How does an antibody grip a surface where greasy side chains sit among charged residues and exposed backbone? That is the problem posed by this site on the cyanophage baseplate Pam3 plug gp18 domain-containing protein from Alphaproteobacteria. Burying nonpolar surface pays, but any polar group buried with it needs a new partner.

Target sequence: MIEIPVIDAPDQELSVVLSDRRCTFRLRYNQTSDRWAFDLALDDQPVLCGRRIVVGRDLFEGLGLGLGILFALGGDDPGRDAFTTGSVRLYHAGLADVAVLSP

Starting antibody Fv: VH: EVQLVESGGGLVQPGGSLRLSCAASGFNINNYPMHWVRQAPGKGLEWVAYILLVGSLTSYADSVKGRFTISADTSKNTAYLQMNSLRAEDTAVYYCARETIRPRKPKPKPKTFDFAYWGQGTLVTVSS VL: DIQMTQSPSSLSASVGDRVTITCRASQSIDDNLAWYQQKPGKAPKLLIYSADDLESGVPSRFSGSRSGTDFTLTISSLQPEDFATYYCQQSDTLPLTFGQGTKVEIK

The predicted pose of the binder on its target:
Amino acid sequence: MIEIPVIDAPDQELSVVLSDRRCTFRLRYNQTSDRWAFDLALDDQPVLCGRRIVVGRDLFEGLGLGLGILFALGGDDPGRDAFTTGSVRLYHAGLADVAVLSP
Amino acid sequence: EVQLVESGGGLVQPGGSLRLSCAASGFNINNYPMHWVRQAPGKGLEWVAYILLVGSLTSYADSVKGRFTISADTSKNTAYLQMNSLRAEDTAVYYCARETIRPRKPKPKPKTFDFAYWGQGTLVTVSS
Amino acid sequence: DIQMTQSPSSLSASVGDRVTITCRASQSIDDNLAWYQQKPGKAPKLLIYSADDLESGVPSRFSGSRSGTDFTLTISSLQPEDFATYYCQQSDTLPLTFGQGTKVEIK
């Protein structure tokens, strides 16, 4: 499992290779809700816009991407500083991780 | 305040079954990975099992695979360890532990597994 | 599986002594090592994480260091409450593994 490195910026874009696919995340903080959301492009094709980042849920659910799971760990849904203080951490478990960890 | 309270330990015959409970308070078990760690009398610590409720991900030590099952009930905020086909070498104090979430280090790193929060333990004795 | 070889298995020391306990990993684990203290009848208590980071509330006389796959716990001036068993744990990879323990006793 790897950590997705969220930086101290309220609007950011990062690219990472997950299961040999180029994934581009746009992470945006919403001042009104005090919450983060992300957009996802897969091989430069938009597949998701504006999914709120919450704890305790697979953030890839319903997309059928075959990339494993994306999840946030922490005590509450992330506010503005949660990723930089480390009170919430964003992780990816790839297909190899899921296969080893499944019952 | 984070608390973990194990229960369900006792005396059981070889080949028997037992279910341990780990009641959590001060946090939601859906948000943190949970572990079981055991210690045989007079011996060291041995990691037993892991659960991450997101995606229903579990892992087991080879010594318990196929015999033990870790699970959780989020409505009761409780983790469980179902122990079947018990053997004398399973005799131990069983602890539940929660992973620690910490400030990110400057460089990217794989996820790590250390425990600031432990229960008091529950004793399982497997003896004829 | 990553083996953790801890030494010594026991030691005797006096209050005020500098105590050093070592732990070797069988393969690279980066700095992903934790140290625990355990007293009889109690759960382990986390002292050090990430090889050299002090857990909140742990006295500053405890410190950790790393050289490659060799890790060291140091107690700079042993106190009466430090007589316990100490364990290292690799926190890098499942299955998690512990050292065999080091019992620190009064001389």
């Amino acid at each position: 499992m790897i950590e997705i490195p969220v930086i101290d910026a309220p609007d950011q874009e990062l690219s990472v290779v997950l299961s040999d696919r180029r994934c581009t995340f746009r992470l945006r903080y919403n001042q009104t809700s005090d919450r983060w959301a992300f957009d996802l492009a897969l091989d430069d094709q938009p597949v998701l816009c504006g999914r709120r980042i919450v704890v305790g849920r697979d953030l890839f659910e319903g997309l059928g991407l075959g990339l494993g799971i994306l999840f946030a760990l922490g005590g509450d849904d992330p506010g503005r500083d949660a990723f930089t203080t480390g009170s919430v951490r964003l992780y990816h478990a790839g297909l190899a991780d899921v296969a080893v960890l499944s019952p | 305040e984070v608390q973990l309270v194990e229960s369900g330990g006792g005396l059981v015959q070889p080949g028997g079954s037992l279910r341990l409970s780990c009641a959590a308070s001060g946090f939601n078990i859906n948000n943190y990975p949970m572990h079981w760690v055991r210690q045989a009398p007079g011996k060291g610590l041995e990691w037993v099992a892991y659960i991450l409720l997101v995606g229903s991900l579990t892992s087991y030590a080879d010594s318990v695979k196929g015999r033990f099952t870790i699970s959780a009930d989020t409505s009761k905020n409780t983790a469980y360890l179902q122990m079947n086909s018990l053997r004398a070498e399973d005799t131990a104090v069983y602890y539940c532990a929660r992973e620690t979430i910490r400030p990110r280090k400057p460089k990217p790193k794989p996820k790590t597994f250390d425990f600031a929060y432990w229960g008091q333990g529950t004793l399982v004795t497997v003896s004829s | 599986d990553i083996q953790m070889t801890q030494s010594p298995s026991s030691l005797s020391a006096s209050v005020g002594d500098r105590v050093t306990i070592t732990c070797r990993a069988s393969q690279s684990i980066d700095d992903n090592l934790a140290w625990y203290q355990q007293k009889p009848g109690k759960a382990p208590k986390l002292l050090i994480y990430s090889a050299d980071d002090l857990e909140s509330g742990v006295p500053s006389r405890f410190s950790g260091s790393r050289s490659g796959t060799d890790f060291t716990l140091t107690i700079s001036s042993l106190q009466p409450e430090d007589f316990a068993t100490y364990y290292c744990q690799q926190s890098d990879t499942l299955p998690l593994t512990f050292g065999q323990g080091t019992k620190v006793e009064i001389k």

Binder residues carry H: for the heavy chain or L: for the light, and unprefixed residues belong to the target. Numbering is sequential along each chain. Every structure and effect on binding described here is computed by a predictive model, not measured. Each design edits the best so far, called the incumbent, beginning with the starting Fv.

## Design 1

What happens with H:V54I in CDR-H2 and H:P110S in CDR-H3?

Result: Predicted binding is much weaker, and the complex cannot be modelled reliably. H:V54 nestles against target G56, R57, D58 and F71, while H:P110 only grazes M1. Isoleucine may crowd its site, or losing proline may loosen the loop.

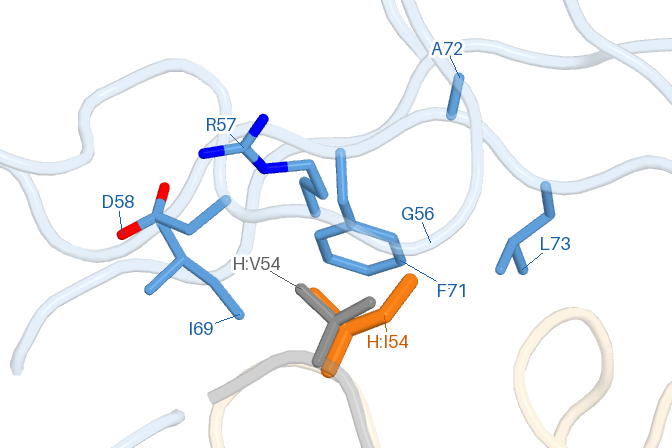
H:V54I near target G56, R57, D58 and F71, with the old side chain gray, the new one orange and target residues blue. Dashes in these pictures mark polar contacts in a single prediction; the text goes by what most predictions agree on, which may be fewer bonds.

## Design 2

How does CDR-H2 take H:L52E with H:S56F?

Result: Predicted affinity falls steeply, leaving no dependable placement. H:L52 lies against target F71, whereas H:S56 has no lasting contact. A carboxylate beside that nonpolar ring is a likely cost, though the added phenylalanine could contribute.

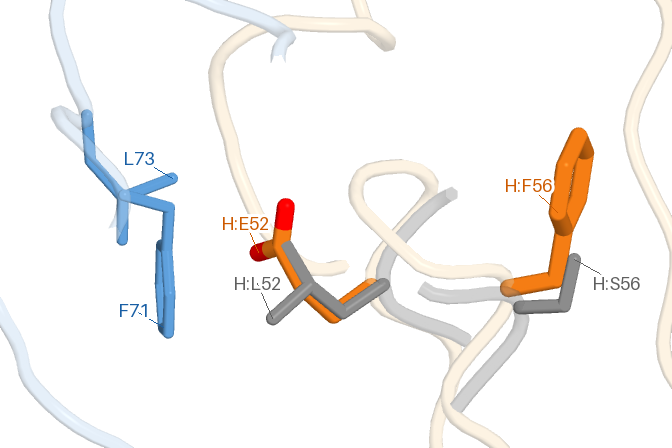
H:L52E and H:S56F with target F71 and L73.

## Design 3

What follows from H:N30H in CDR-H1, plus H:K109H and H:P110I in CDR-H3?

Result: Predicted binding is greatly reduced, and the docking becomes uncertain. H:N30 hydrogen-bonds to the backbone of target G56, while H:K109 and H:P110 merely brush E3 and M1, respectively. Both designs replacing H:P110 fare badly, hinting at a loop-shaping role, but neither isolates it.

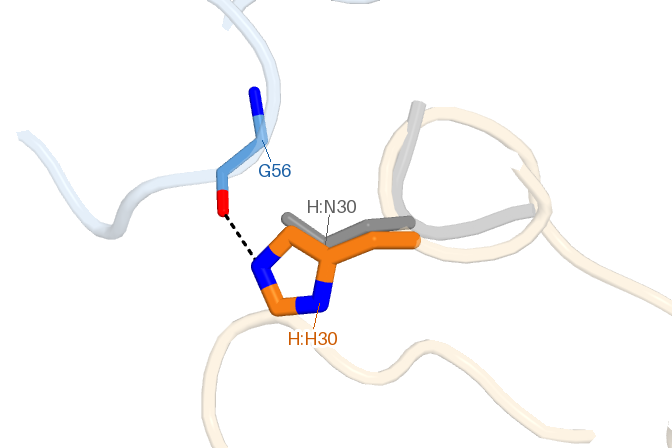
H:N30H beside target G56.

## Design 4

What about H:Y50F and H:L52W in CDR-H2, with H:R104K in CDR-H3?

Result: The combination is expected to hurt. In the incumbent, H:Y50 meets target M1 and L101, H:L52 meets F71, and H:R104 rests against R89. Tryptophan may be too bulky, but without a trustworthy new structure that remains a guess.

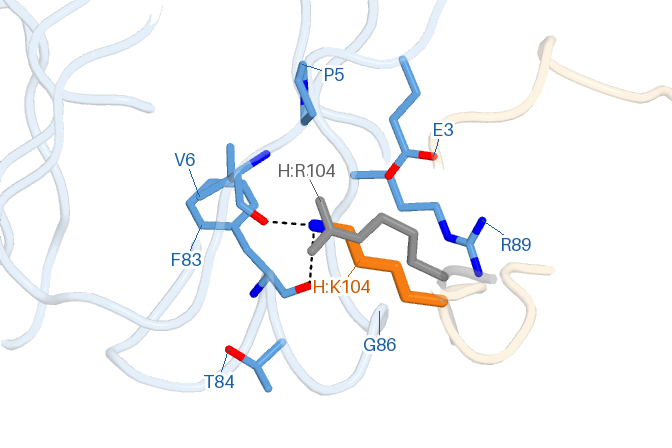
H:R104K among target E3, P5, F83 and R89.

## Design 5

How does H:Y32D alone, in CDR-H1, affect binding?

Result: Predicted binding is weaker, with no clear binding geometry. The tyrosine covers target G74 and G75 and hydrogen-bonds to the G75 backbone. Short, charged aspartate probably cannot replace a ring lying over glycines.

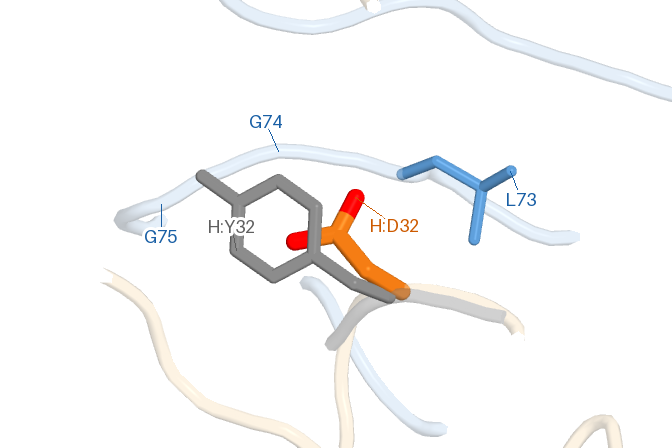
H:Y32D beside target L73, G74 and G75.

## Design 6

What does H:K105S do in CDR-H3?

Result: Predicted binding is essentially unchanged. Neither lysine nor serine keeps contact with the target, so this charge seems dispensable. The edit is not kept.

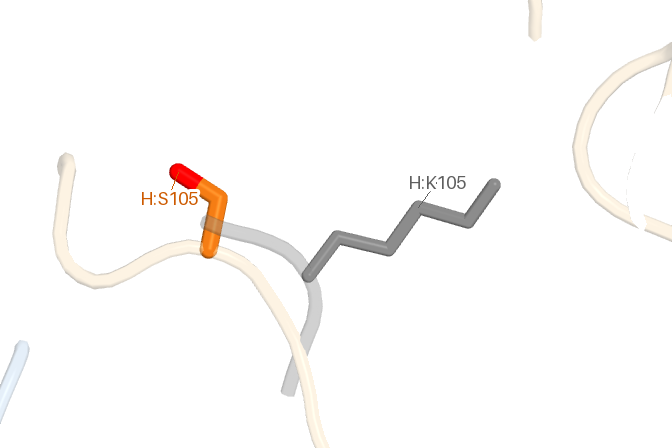
H:K105S, with no target residue near enough to draw.

## Design 7

How do H:Y50K and H:L52V combine with H:R102Y in CDR-H3?

Result: Predicted affinity holds about level, and the starting Fv remains the incumbent. H:K50 only skims target M1, but H:V52 touches both F71 and L73. H:Y102 retains the hydrogen bond from its backbone to R89.

Elsewhere, H:L57 gains packing with F71 and A93, and H:N31 gains a backbone bond with G74. The bonds from H:N30 to G56 and H:K111 to M1 disappear, as does the packing of H:R104 against R89. Gains and losses plausibly cancel.

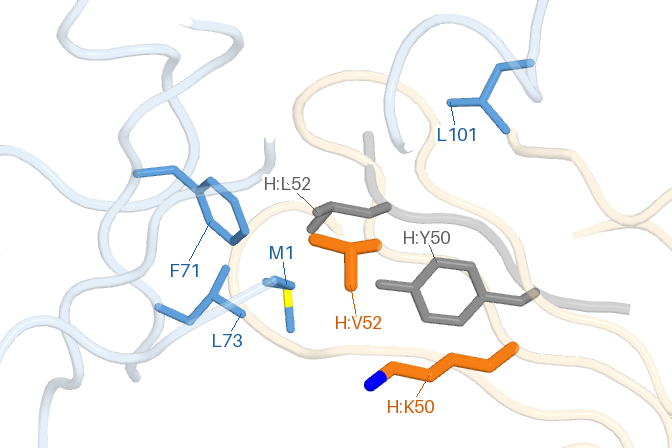
H:L52V and H:Y50K with target M1, F71, L73 and L101.

## Design 8

What is the effect of H:T58I in CDR-H2 with H:K111E in CDR-H3?

Result: Predicted binding is reduced, and the binder's position is unresolved. H:T58 pairs backbone to backbone with target L101. H:K111 does likewise with M1, while leaning on M1 and Y91. Glutamate may replace lysine's long hydrocarbon stem poorly, though either edit could be responsible.

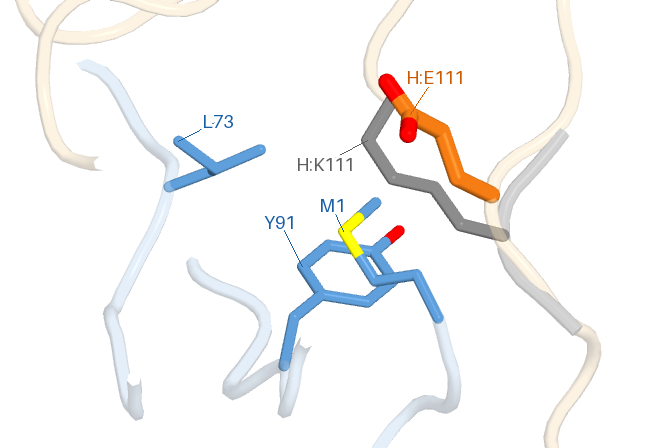
H:K111E near target M1, L73 and Y91.

## Design 9

What happens when CDR-H3 receives H:R104N and H:P106G?

Result: Predicted binding is improved, and this becomes the incumbent. H:R104 sat against target R89, another positive residue, whereas H:N104 hydrogen-bonds to E3. Trading repulsion for a polar partner may explain the gain. Neither H:P106 nor H:G106 holds a target contact, but glycine could help the loop adjust.

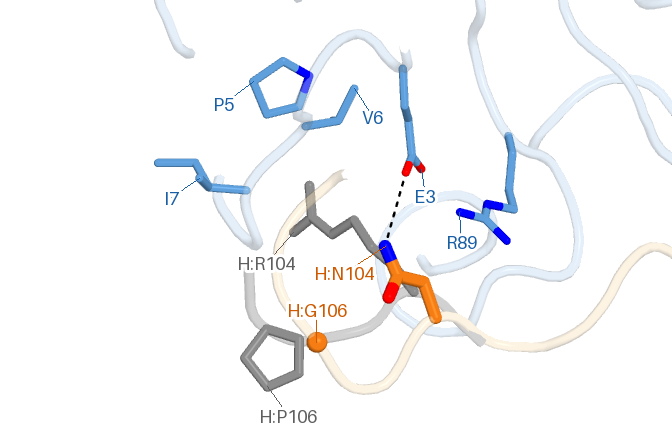
H:R104N and H:P106G with target E3, P5, I7 and R89.

## Design 10

How does H:L52K fare on its own?

Result: Predicted affinity falls sharply, and no convincing complex emerges. Leucine offers target F71 a purely nonpolar surface. Lysine would probably bury an unpaired charge there, the same problem suspected for glutamate.

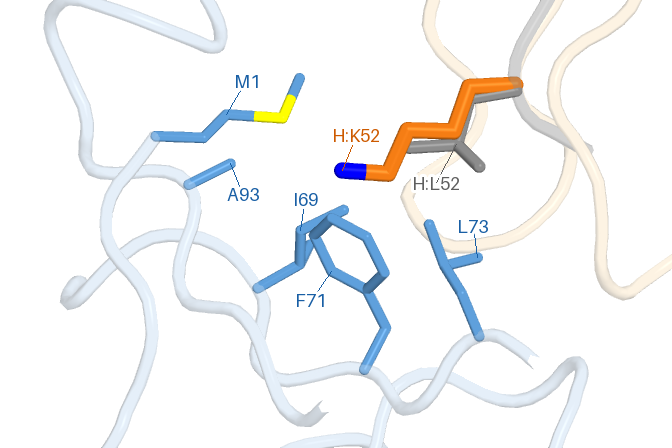
H:L52K laid onto the incumbent's pose, near target M1, F71 and L73.

## Design 11

What comes of H:N31A in CDR-H1, with H:K107I and H:K109R in CDR-H3?

Result: Predicted binding is stronger, and all three edits carry forward. H:N31 touched target V55 and bonded to the G75 backbone; H:A31 instead pairs its backbone with that of G74. H:I107 now grazes P5, and H:R109 turns a glancing contact with E3 into a backbone-to-backbone hydrogen bond.

H:N104 gives up E3 to lie against P5 and bond to the backbones of V6 and F83, while H:N30 loses its G56 bond. CDR-H3 appears better seated, though no single edit can take the credit.

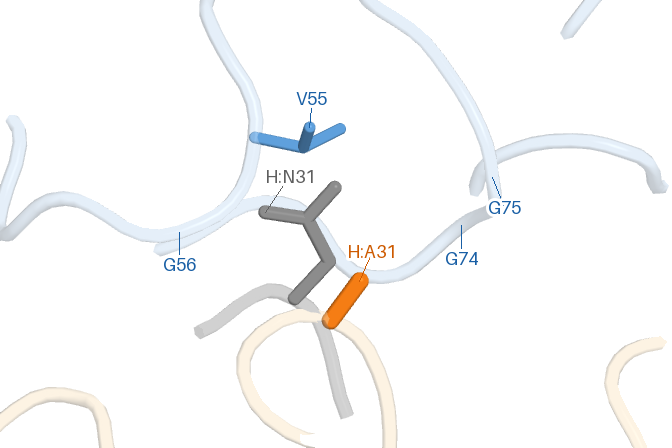
H:N31A with target V55, G56, G74 and G75.

## Design 12

Where do H:L52I and H:R109G leave the design?

Result: There is little change in predicted binding, so the incumbent stays. H:I52 keeps target F71 and adds M1, while H:L57 gains F71 and H:I101 loses L73. H:G109 preserves the backbone bond with E3, suggesting that the main chain matters more here than the arginine side chain.

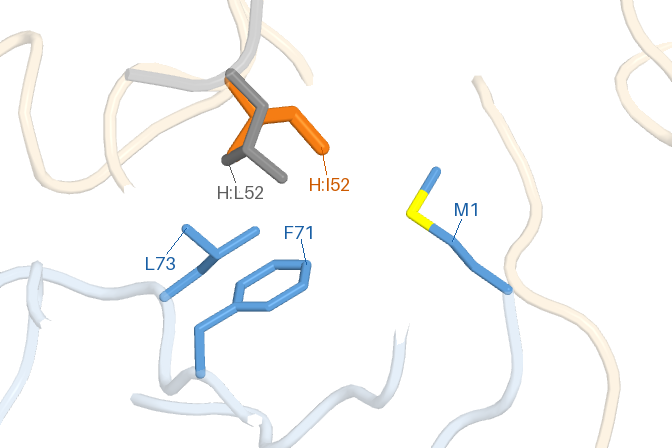
H:L52I beside target M1, F71 and L73.

## Design 13

What if H:V54I is paired with H:N104M?

Result: Predicted affinity falls. H:I54 touches the same residues as valine. H:M104 lies against target E3, P5, V6 and R89 but lacks asparagine's hydrogen bonds to V6 and F83, and H:A31 loses its G74 bond. Nonpolar contact seems a poor substitute for those bonds, although isoleucine may share the blame.

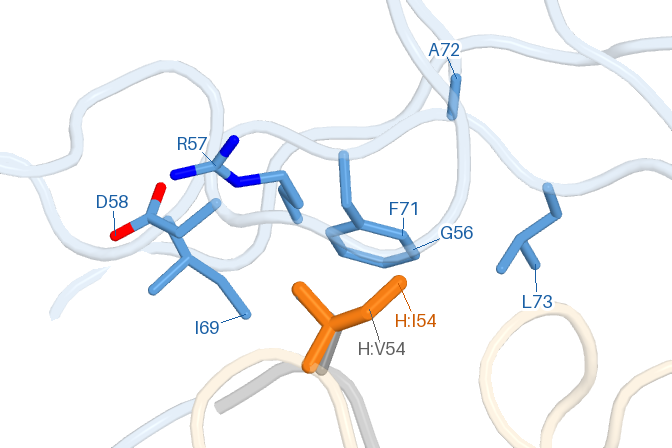
H:V54I among target G56, R57, D58 and F71.

## Design 14

How does the interface respond to H:V54Y with H:G106V?

Result: The pair is expected to hurt badly, and the model finds no reliable arrangement. Tyrosine may overfill valine's niche beside target G56, R57, D58 and F71. H:G106 lightly touches P5 and I7, and a branched residue there could restrict the loop.

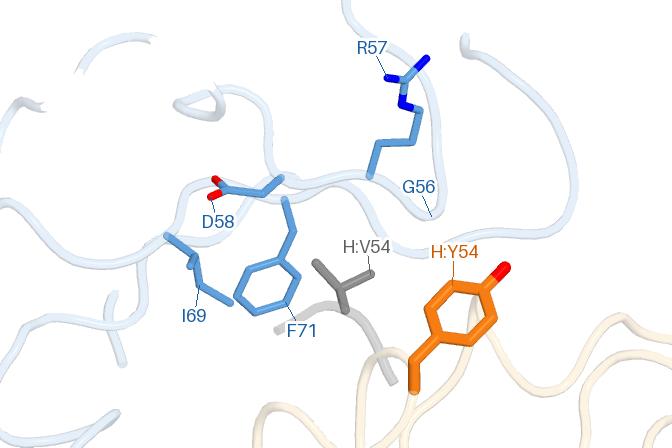
H:V54Y laid onto the incumbent's pose, near target G56, R57, D58 and F71.

## Design 15

What does the single CDR-H3 edit H:I101G do?

Result: Predicted affinity rises greatly, making this the incumbent. Isoleucine pressed against target L73 and R89, while glycine scarcely reaches R89. H:A31 swaps its G74 hydrogen bond for packing, and H:Y32 lets go of G75. These contacts do not explain the gain. Removing the side chain may relieve crowding or permit a better loop shape.

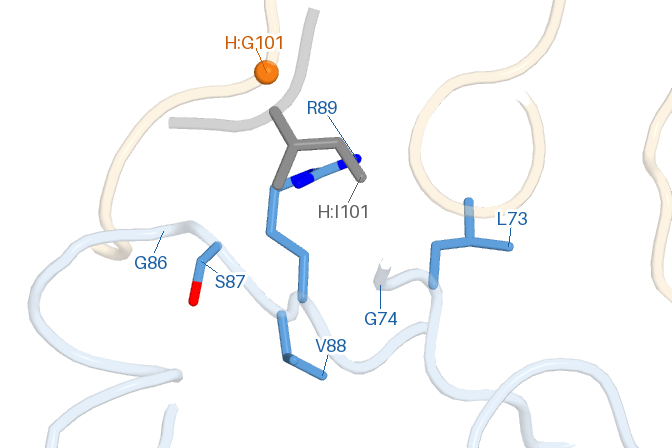
H:I101G near target L73, G74, G86 and R89.

## Design 16

What about H:P108K, further along CDR-H3?

Result: Predicted binding is far weaker, with no secure placement. The proline ring sits against nonpolar target P5 and V16. Lysine brings charge and flexibility, and both are plausibly unwelcome there.

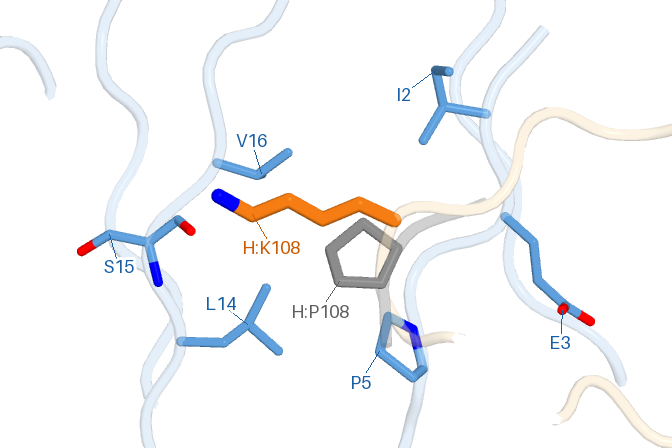
H:P108K laid onto the incumbent's pose, near target P5, L14 and V16.

## Design 17

How do H:R102W and H:F113R play out in CDR-H3?

Result: Predicted binding is severely reduced, and the complex is poorly defined. H:R102 only brushes target E3, G86 and R89, while H:F113 rests on M1. Arginine may spoil that nonpolar contact, or tryptophan may not fit; the effects cannot be separated.

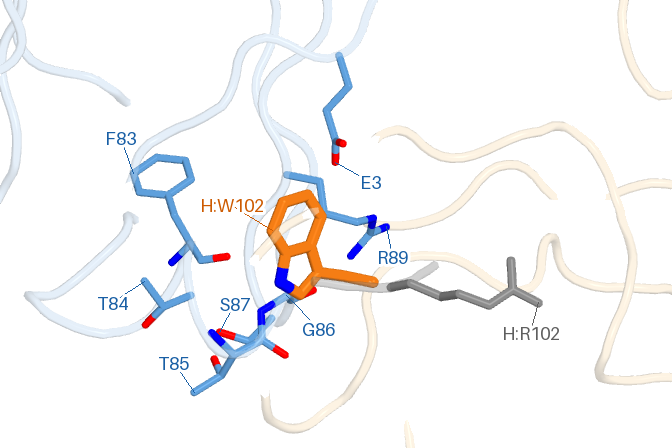
H:R102W laid onto the incumbent's pose, near target E3, G86 and R89.

## What the target wants

Design 15 is the overall best, with predicted binding far stronger than at the start and a confidently modelled interface. It carries H:N31A, H:I101G, H:R104N, H:P106G, H:K107I and H:K109R.

Final sequence: VH: EVQLVESGGGLVQPGGSLRLSCAASGFNINAYPMHWVRQAPGKGLEWVAYILLVGSLTSYADSVKGRFTISADTSKNTAYLQMNSLRAEDTAVYYCARETGRPNKGIPRPKTFDFAYWGQGTLVTVSS VL: DIQMTQSPSSLSASVGDRVTITCRASQSIDDNLAWYQQKPGKAPKLLIYSADDLESGVPSRFSGSRSGTDFTLTISSLQPEDFATYYCQQSDTLPLTFGQGTKVEIK

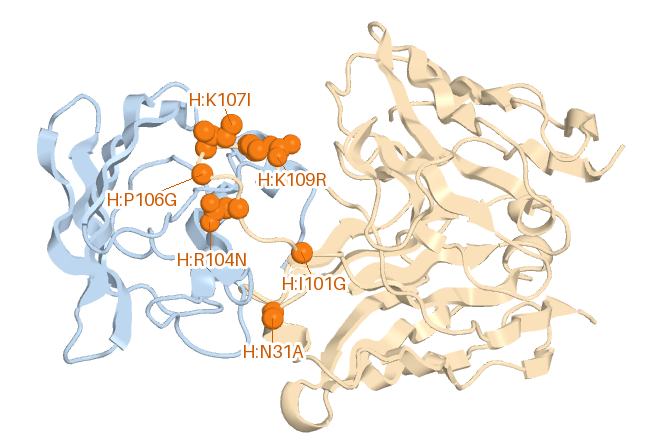
The final complex, with the target pale blue, the binder pale orange and side chains that differ from the start as orange spheres.

The predictions favor a heavy-chain interface built on compact nonpolar contacts. H:L52 covers target F71 and L73, with valine or isoleucine tolerated alongside other edits. H:V54 fits against G56, R57 and F71, while H:Y50 and H:L57 meet L101. Rings supply further packing: H:Y32 against R89, H:P108 against P5 and V16, and H:F113 against M1.

They also favor partners for the target's backbone. The small amide of H:N104 bonds to V6 and F83, and the main chains of H:R109 and H:K111 pair with E3 and M1. At H:101, glycine is strongly preferred to isoleucine despite touching less.

The clearest edits to avoid put charge in place of H:L52, H:P108 or H:Y32. Less certainly, because the edits came in combinations, the predictions disfavor enlarging H:V54, replacing H:P110 or making H:N104 nonpolar.